Redesigning a nanobody against MiaA

The starting design is a nanobody that sets its CDR3 loop against tRNA dimethylallyltransferase (MiaA) from Elusimicrobium minutum, with CDR1, CDR2 and the framework also making contact. All structures and outcomes here are computed, and none has been measured.

Target: MTIIIAGPTAGGKTDLALNLAKLIGGEVVSVDSRQVYKYLTVGTAKPEGEYKNGVYNVDGVNYHLVDFLDLDKTYNTGSFTADASNTAYNINKKGKTAIFAGGTGMYMQSYFGGMDVLPKADQALRAQLADIADKEGKQSLHKMLSEADPESAALIPSGNLHRVMRALEIFKLTGKKASELRTNGFADISQNNFMVYIEWDKEELNKRIEIRTQGMFGGMLKETQDMLAKGYTRNSPGLRSLGYAEVIDFIEGKKTKPEALERIVILTRQYAKRQRTWFARYKNMYKADGSALNAEQILAEYAAWKK

Starting design: QVQLVETGGGLVQPGGSLRLSCTASGFTFSRYWMHWVRQAPGKGLEWLSGINKGGSSTYYADSVKGRFTISRDNAKNTLYLQMNSLQPDDTAVYFCAKVRAYSGFDLWDYWGQGTQVTVSS

Modelled complex:
């Protein structure tokens, strides 16, 4: 009773998910690390909706795991897995299909795969941890590790900065202790789940990203100015969402508007490429033409797949 | 299926005005954000303006802000662009565009065949 819709950023996942939900009486679960945050609507392409009985509703469809988290809170693969488990259970208990739609491959892998994947190095996070070690000593960083992952702290000497930083990085990025991770192979979640991947020609997608970013900038600027006025900063987890740091650079005079726009376009294209590379590892996806999406055809494929 | 038909283009002198229309069919017009884009000869696509599904929020590129006004009439399934103070560098093919998702700036799904605007003495 689950459909998975995956694809690159700006690829049409939301529209397809809503059309499918309307056809079968399903509900949508967002798989997006940015749309969880309140206030950030334009820059995250959050679907317009309103709360109905405590649930975000988009055009008559319950839309889960959007618009609920304050900008000062972290959200990671562990948070997603817990929330997705509870959400999917409640949807299926009503006899409805859960339609997971998004582009955050690590979230999908963590929930559907049941296996942990070690995160890639996060340069910004490593810089922050290195700064703490430089100013407060390696022992301060090891104390942080003792609080987050005491089993790892017992095995890693306080003087081994690299290993201490890596264990902290894993915890901050995944919400799981490095000592609890299972690193045995990548599970192909398309083997046991009906999964749709929205394909786009690379050149066409890159052109659409550029025009989309031009249109979004004004709204991103307004949202960012409003959040800074409320006391949030560039270090607030929600304002680290793709594009918002570049808007802050513009506000602070560190970049011109053309420089910020160009940077956001580059980062968005790189993110779309990483999504394409990630999802290429799943071998049994139904591949849908992004320029000609057809929800009825996809439902027929789902019915055939269930046999 | 989805159709977007732009009209109202033509030849106009510098400083002149035009009103473009875009008639939509094949989808529930009132549920989607709509946009205007243009393409000058030999150039890439340029985003100009966007409007939310109810018409209460409008957005403009710096190049057209104060000169162009986007509007919509959901009862007539029609999108408009009022263009004032036109200059030669506004010469382009103008397209209306529908976004695919219910968010305002998600993927652009369809655009029309366009209408030519030429600003020349």
């Amino acid at each position: 009773m689950t459909i998975i819709i995956a694809g690159p950023t700006a690829g049409g996942k939301t529209d397809l998910a809503l059309n499918l939900a309307k056809l079968i009486g399903g509900e949508v679960v967002s798989v997006d690390s940015r749309q969880v945050y309140k206030y950030l609507t334009v820059g995250t392409a959050k679907p317009e909706g309103e709360y109905k009985n405590g649930v975000y509703n988009v055009d008559g469809v319950n839309y889960h795991l959007v618009d609920f988290l304050d900008l000062d809170k972290t959200y990671n693969t562990g948070s997603f897995t817990a929330d997705a488990s509870n959400t999917a259970y409640n949807i299926n208990k009503k006899g409805k299909t859960a339609i997971f739609a998004g582009g955050t491959g690590m979230y999908m892998q963590s929930y559907f795969g049941g296996m942990d994947v070690l995160p890639k190095a996060d340069q910004a996070l490593r810089a922050q941890l290195a700064d703490i070690a430089d100013k407060e000593g390696k022992q301060s960083l090891h104390k942080m590790l003792s609080e987050a992952d005491p089993e790892s702290a017992a095995l890693i000497p306080s003087g081994n900065l690299h290993r201490v930083m890596r264990a902290l990085e894993i915890f901050k990025l995944t919400g799981k202790k490095a000592s609890e991770l299972r690193t045995n192979g990548f599970a192909d979640i398309s083997q046991n789940n009906f999964m749709v991947y929205i394909e786009w020609d690379k050149e066409e997608l890159n052109k659409r990203i550029e025009i989309r970013t031009q249109g979004m900038f004004g709204g991103m600027l307004k949202e960012t100015q409003d959040m800074l006025a409320k006391g949030y900063t560039r270090n607030s987890p929600g304002l680290r969402s793709l594009g918002y740091a570049e808007v802050i650079d513009f506000i602070e005079g560190k970049k011109t508007k053309p420089e910020a726009l160009e940077r956001i376009v580059i980062l968005t294209r790189q993110y779309a490429k990483r999504q394409r590379t990630w999802f290429a590892r799943y071998k049994n996806m139904y591949k849908a033409d992004g320029s000609a999406l057809n929800a009825e055809q996809i439902l027929a494929e789902y019915a055939a797949w269930k046999k | 299926q989805v159709q977007l038909v732009e009209t109202g283009g033509g030849l106009v002198q510098p400083g002149g005005s035009l009103r473009l229309s875009c008639t939509a069919s094949g989808f529930t017009f009132s549920r989607y954000w709509m946009h205007w884009v243009r393409q000058a000869p030999g150039k890439g696509l340029e985003w100009l303006s966007g409007i939310n599904k109810g018409g209460s929020s409008t957005y403009y590129a710096d190049s057209v802000k104060g000169r162009f006004t986007i509007s919509r009439d959901n009862a007539k399934n029609t999108l408009y662009l009022q263009m004032n103070s036109l200059q030669p560098d506004d010469t382009a093919v103008y397209f209306c565009a529908k976004v695919r998702a219910y968010s305002g700036f998600d993927l652009w799904d369809y655009w029309g065949q366009g209408t030519q605007v030429t600003v020349s003495s």

Numbering runs sequentially along each chain, without an antibody scheme. The binder's Arg31 and Lys53 pair with the target's Asp59 and Glu48, respectively, while its Phe105, Leu107 and Trp108 lie along the target's helix from Arg208 to Met216. Each round alters the reference, the best design so far.

1. What does Ser57Tyr + Trp108Phe do? Ser57 in CDR2 has no lasting target contact. Trp108 in CDR3 rests on the target's Ile211 and makes a backbone hydrogen bond to Arg208. Result: a predicted gain, and both substitutions enter the reference. Phe108 keeps those contacts and Tyr57 finds no steady partner, so the contacts do not explain the gain.

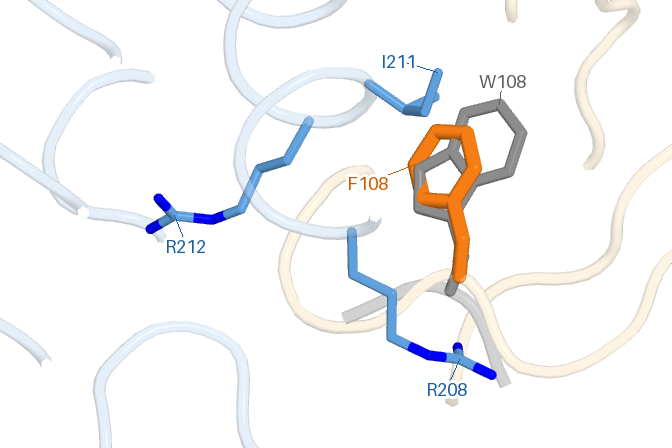
Trp108Phe beside the target's Arg208, Ile211 and Arg212, with the old side chain gray, the new one orange and target residues blue. These views use one predicted model apiece and draw its polar contacts as dashes; the discussion ignores those that don't recur across predictions.

2. How does Ser103Leu fare, where the CDR3 serine touches the target's Ala45? Result: it ranks far worse and is dropped. The binder can no longer be placed reliably, perhaps because leucine needs more room than this site offers.

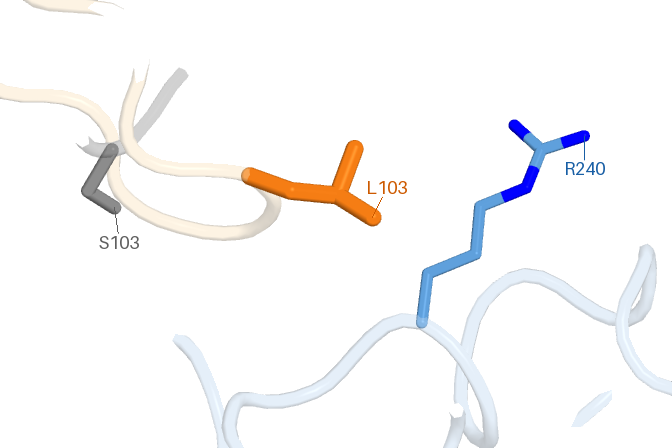
Ser103Leu with the target's Arg240, the old binder overlaid on the new pose.

3. What follows from Lys53Tyr + Tyr102Asn? Lys53 in CDR2 forms a salt bridge with the target's Glu48. Tyr102 in CDR3 lies against the target's Asp15, Leu18, Val58 and Asp59 and hydrogen-bonds to Asn19, Lys22 and, backbone to backbone, Glu48. Result: a large predicted loss, so the reference stands. No dependable pose emerges, and losing either the charge or the ring could be responsible.

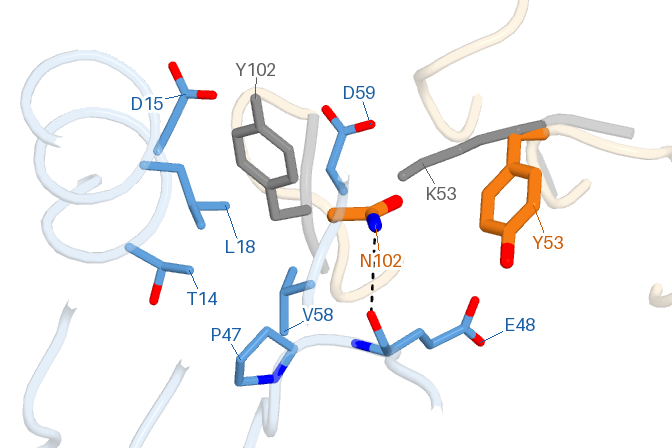
Lys53Tyr + Tyr102Asn among the target's Asp15, Leu18, Glu48, Val58 and Asp59.

4. What about Tyr57Ser + Ala101Glu? Tyr57 has no steady partner, and Ala101 in CDR3 makes a backbone hydrogen bond to the target's Asp15. Result: the pair ranks far better and is carried forward. Glu101 keeps that bond but sits near the target's like-charged Asp59, normally a drawback. The binder's Asp106 gains a salt bridge to the target's Arg212 and contact with Ala45, while Phe105 loses its backbone bond to Arg212. A resettled loop may explain the gain, though neither substitution can be credited alone.

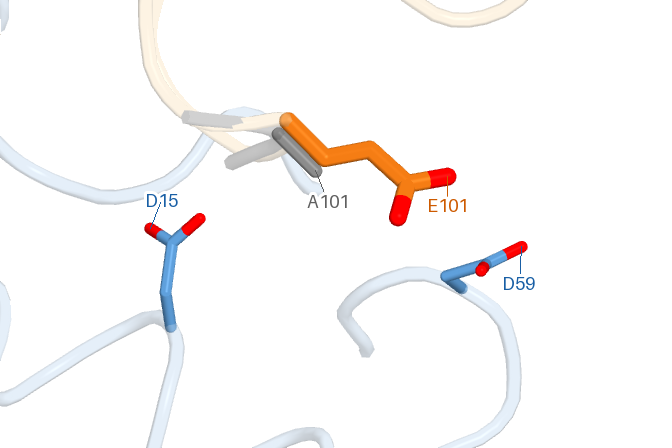
Ala101Glu beside the target's Asp15 and Asp59.

5. How does Arg31Ser + Glu101Arg + Phe105Trp compare? Arg31 in CDR1 bridges to the target's Asp59 near Lys22, Glu101 bonds to Asp15, and Phe105 in CDR3 covers Gly215 and Met216. Result: the ranking is about level, and the reference stays. Ser31 loses contact, but Arg101 takes over the Asp59 bridge, which may compensate. Trp105 adds contact with the target's Val42 and a backbone bond to Arg212, while the binder's Lys53 and Asp106 lose their salt bridges.

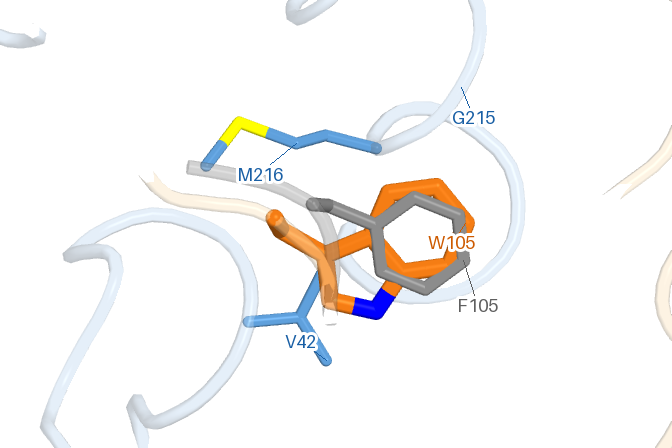
Phe105Trp against the target's Val42, Gly215 and Met216.

6. What happens with Phe105Tyr, which adds a hydroxyl to the ring lying on the target's Gly215 and Met216? Result: a predicted loss, so phenylalanine remains. Tyr105 keeps these contacts and also reaches Val42, which leaves the loss unexplained. The hydroxyl may be costly to bury in this nonpolar patch.

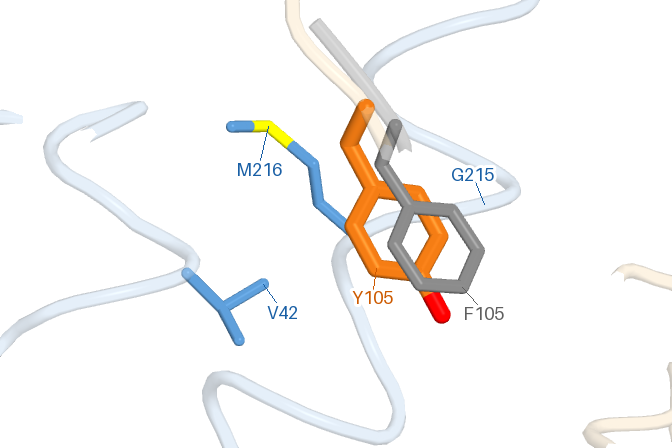
Phe105Tyr against the target's Val42, Gly215 and Met216.

7. What comes of Arg31Gln, given that the arginine pairs with the target's Asp59 but lies near the like-charged Lys22? Result: the design ranks far worse and is set aside. Its placement becomes uncertain. Unlike in round 5, no new arginine is supplied, which suggests that Asp59 favors a positive partner.

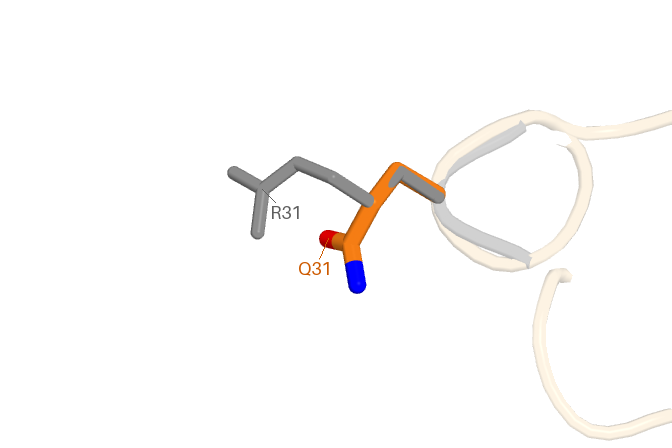
Arg31Gln with the old binder overlaid on the new pose and no target residue near enough to draw.

8. Where does Phe108Gln lead? The phenylalanine touches the target's Ile211 and Arg212, with a backbone bond to Arg208. Result: the predicted loss is large, and Phe108 stays. No trustworthy pose is found, plausibly because a polar amide cannot replace a ring against Ile211.

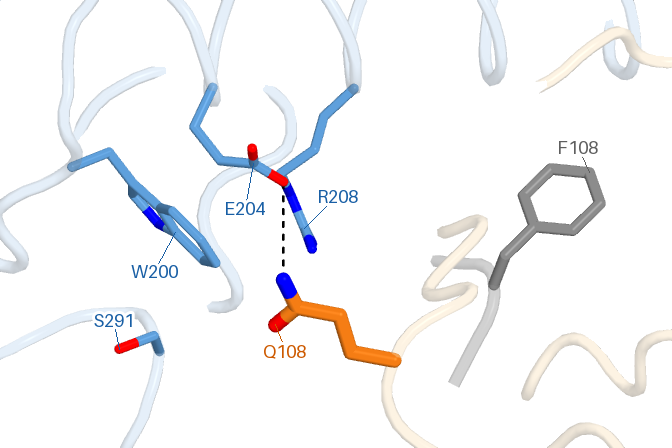
Phe108Gln with the target's Trp200, Glu204, Arg208 and Ser291, the old binder overlaid on the new pose.

9. What does Asn52Arg do at a CDR2 position with no stable target contact? Result: it ranks better and becomes the reference. Arg52 joins Lys53 in pairing with the target's Glu48. Its length and charge probably let it engage an acid that asparagine could not.

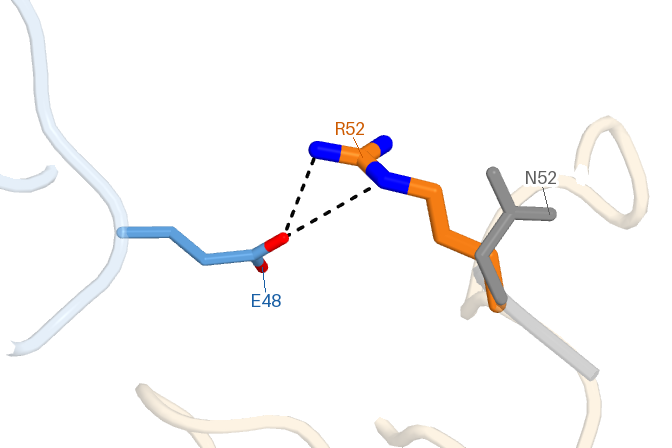
Asn52Arg beside the target's Glu48.

10. How does Phe105Trp fare alone, replacing the ring over the target's Gly215 and Met216? Result: essentially no change, and the reference holds. Trp105 again reaches Val42 and bonds through its backbone to Arg212. However, the target's Glu48 loses its hydrogen bond from the binder's Trp33 and its salt bridge with Lys53, so gains and losses may cancel.

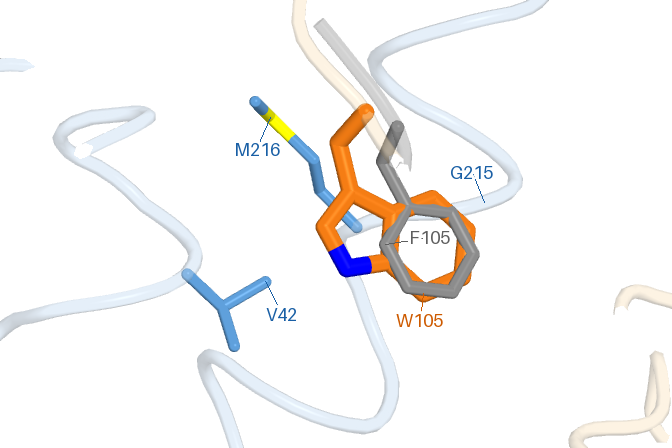
Phe105Trp with the target's Val42, Gly215 and Met216.

11. What about Arg52Asn + Phe105Trp + Phe108Tyr? On the target, Arg52 pairs with Glu48, Phe105 covers Gly215 and Met216, and Phe108 meets Arg208, Ile211 and Arg212. Result: a large predicted loss, and nothing is kept. Trp105 behaves as before, Asn52 leaves Glu48, and Tyr108 no longer touches Arg212, which also loses its salt bridge with the binder's Asp106. These losses probably add up.

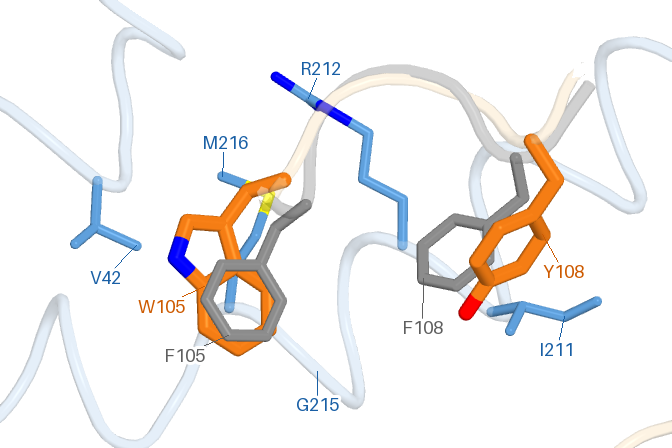
Phe105Trp + Phe108Tyr with the target's Val42, Ile211, Arg212, Gly215 and Met216.

12. What does Lys53Arg + Phe105Trp bring, where the lysine pairs with the target's Glu48 and the ring rests on Gly215 and Met216? Result: it ranks worse and is discarded. Arg53 keeps the bridge and Trp105 adds its earlier contacts, but the binder's Asp106 loses its bridge to Arg212 and Leu107 leaves the target's Trp200. Since Phe105Trp alone is neutral, Lys53Arg is the likely cost in this combination.

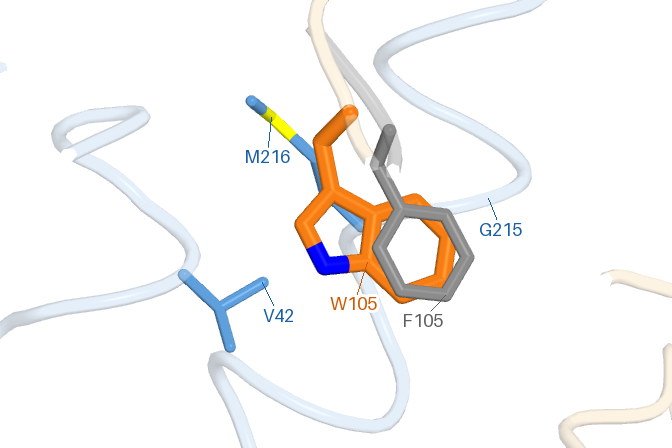
Phe105Trp near the target's Val42, Gly215 and Met216.

13. How does Arg52Asn + Phe105Trp + Leu107Phe turn out? Arg52 meets the target's Glu48, Phe105 its Gly215 and Met216, and Leu107 in CDR3 its Ala10, Gly11 and Trp200. Result: a predicted loss leaves the reference unchanged. Phe107 additionally reaches the target's Arg208, and Trp105 its Val42. Salt bridges from binder positions 52 and 31 disappear, which may outweigh the extra packing.

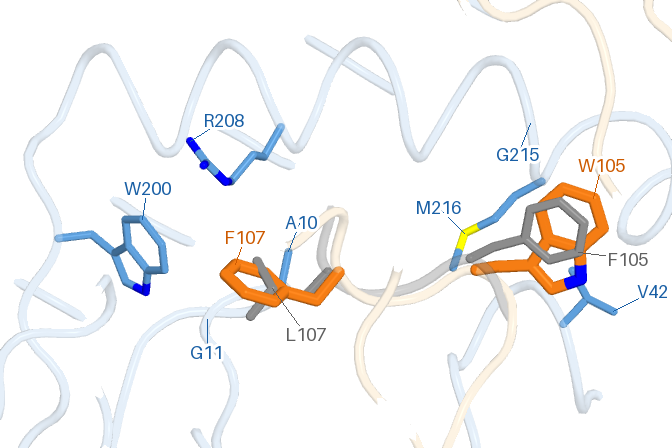
Phe105Trp + Leu107Phe with the target's Ala10, Gly11, Val42, Trp200, Arg208, Gly215 and Met216.

14. What happens with Arg52Asn + Phe105Trp, replacing a partner of the target's Glu48 and the ring on its Gly215 and Met216? Result: the pair ranks worse and is not adopted. Trp105 gains Val42 and the backbone bond to Arg212, but neither Asn52 nor Lys53 bridges to Glu48. Comparison with round 10 points to the missing Arg52. The steeper loss in round 11 then implicates Tyr108, whereas Phe107 in round 13 makes no clear difference.

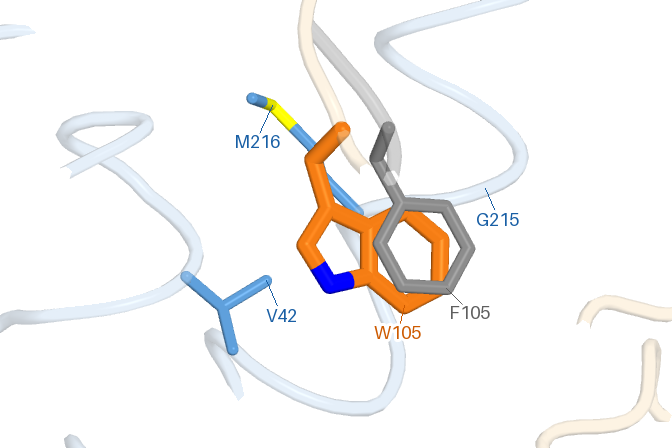
Phe105Trp beside the target's Val42, Gly215 and Met216.

The best design comes from round 9 and carries Asn52Arg + Ala101Glu + Trp108Phe. It ranks far better than the start, and its interface is predicted with confidence.

Final design: QVQLVETGGGLVQPGGSLRLSCTASGFTFSRYWMHWVRQAPGKGLEWLSGIRKGGSSTYYADSVKGRFTISRDNAKNTLYLQMNSLQPDDTAVYFCAKVREYSGFDLFDYWGQGTQVTVSS

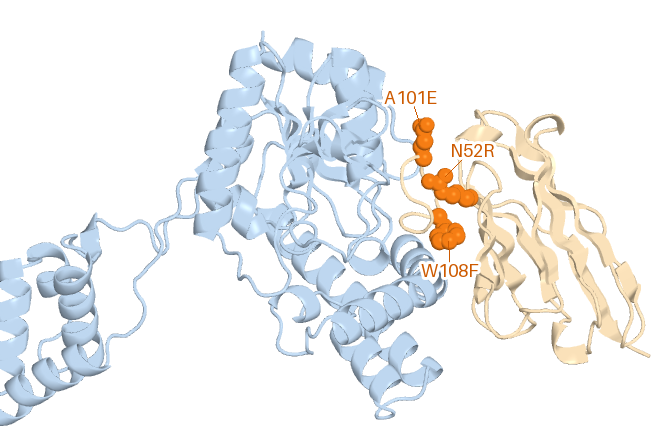
The final complex, with the target pale blue, the binder pale orange and side chains that differ from the start as orange spheres.

Against this target, the predictions favor positive side chains facing its acidic loop residues: binder Arg52 and Lys53 at Glu48, and Arg31 at Asp59. Along the target's helix, they favor hydrophobic rings, with Phe108 on Ile211 and phenylalanine or tryptophan at 105 over Gly215 and Met216. The best design also has Glu101, Tyr102 against the target's Leu18 and Val58, and Asp106 paired with Arg212, although their individual contributions are not isolated. The predictions argue against leucine at binder position 103, tyrosine at 105, glutamine or probably tyrosine at 108, and leaving the target's Asp59 without a positive partner.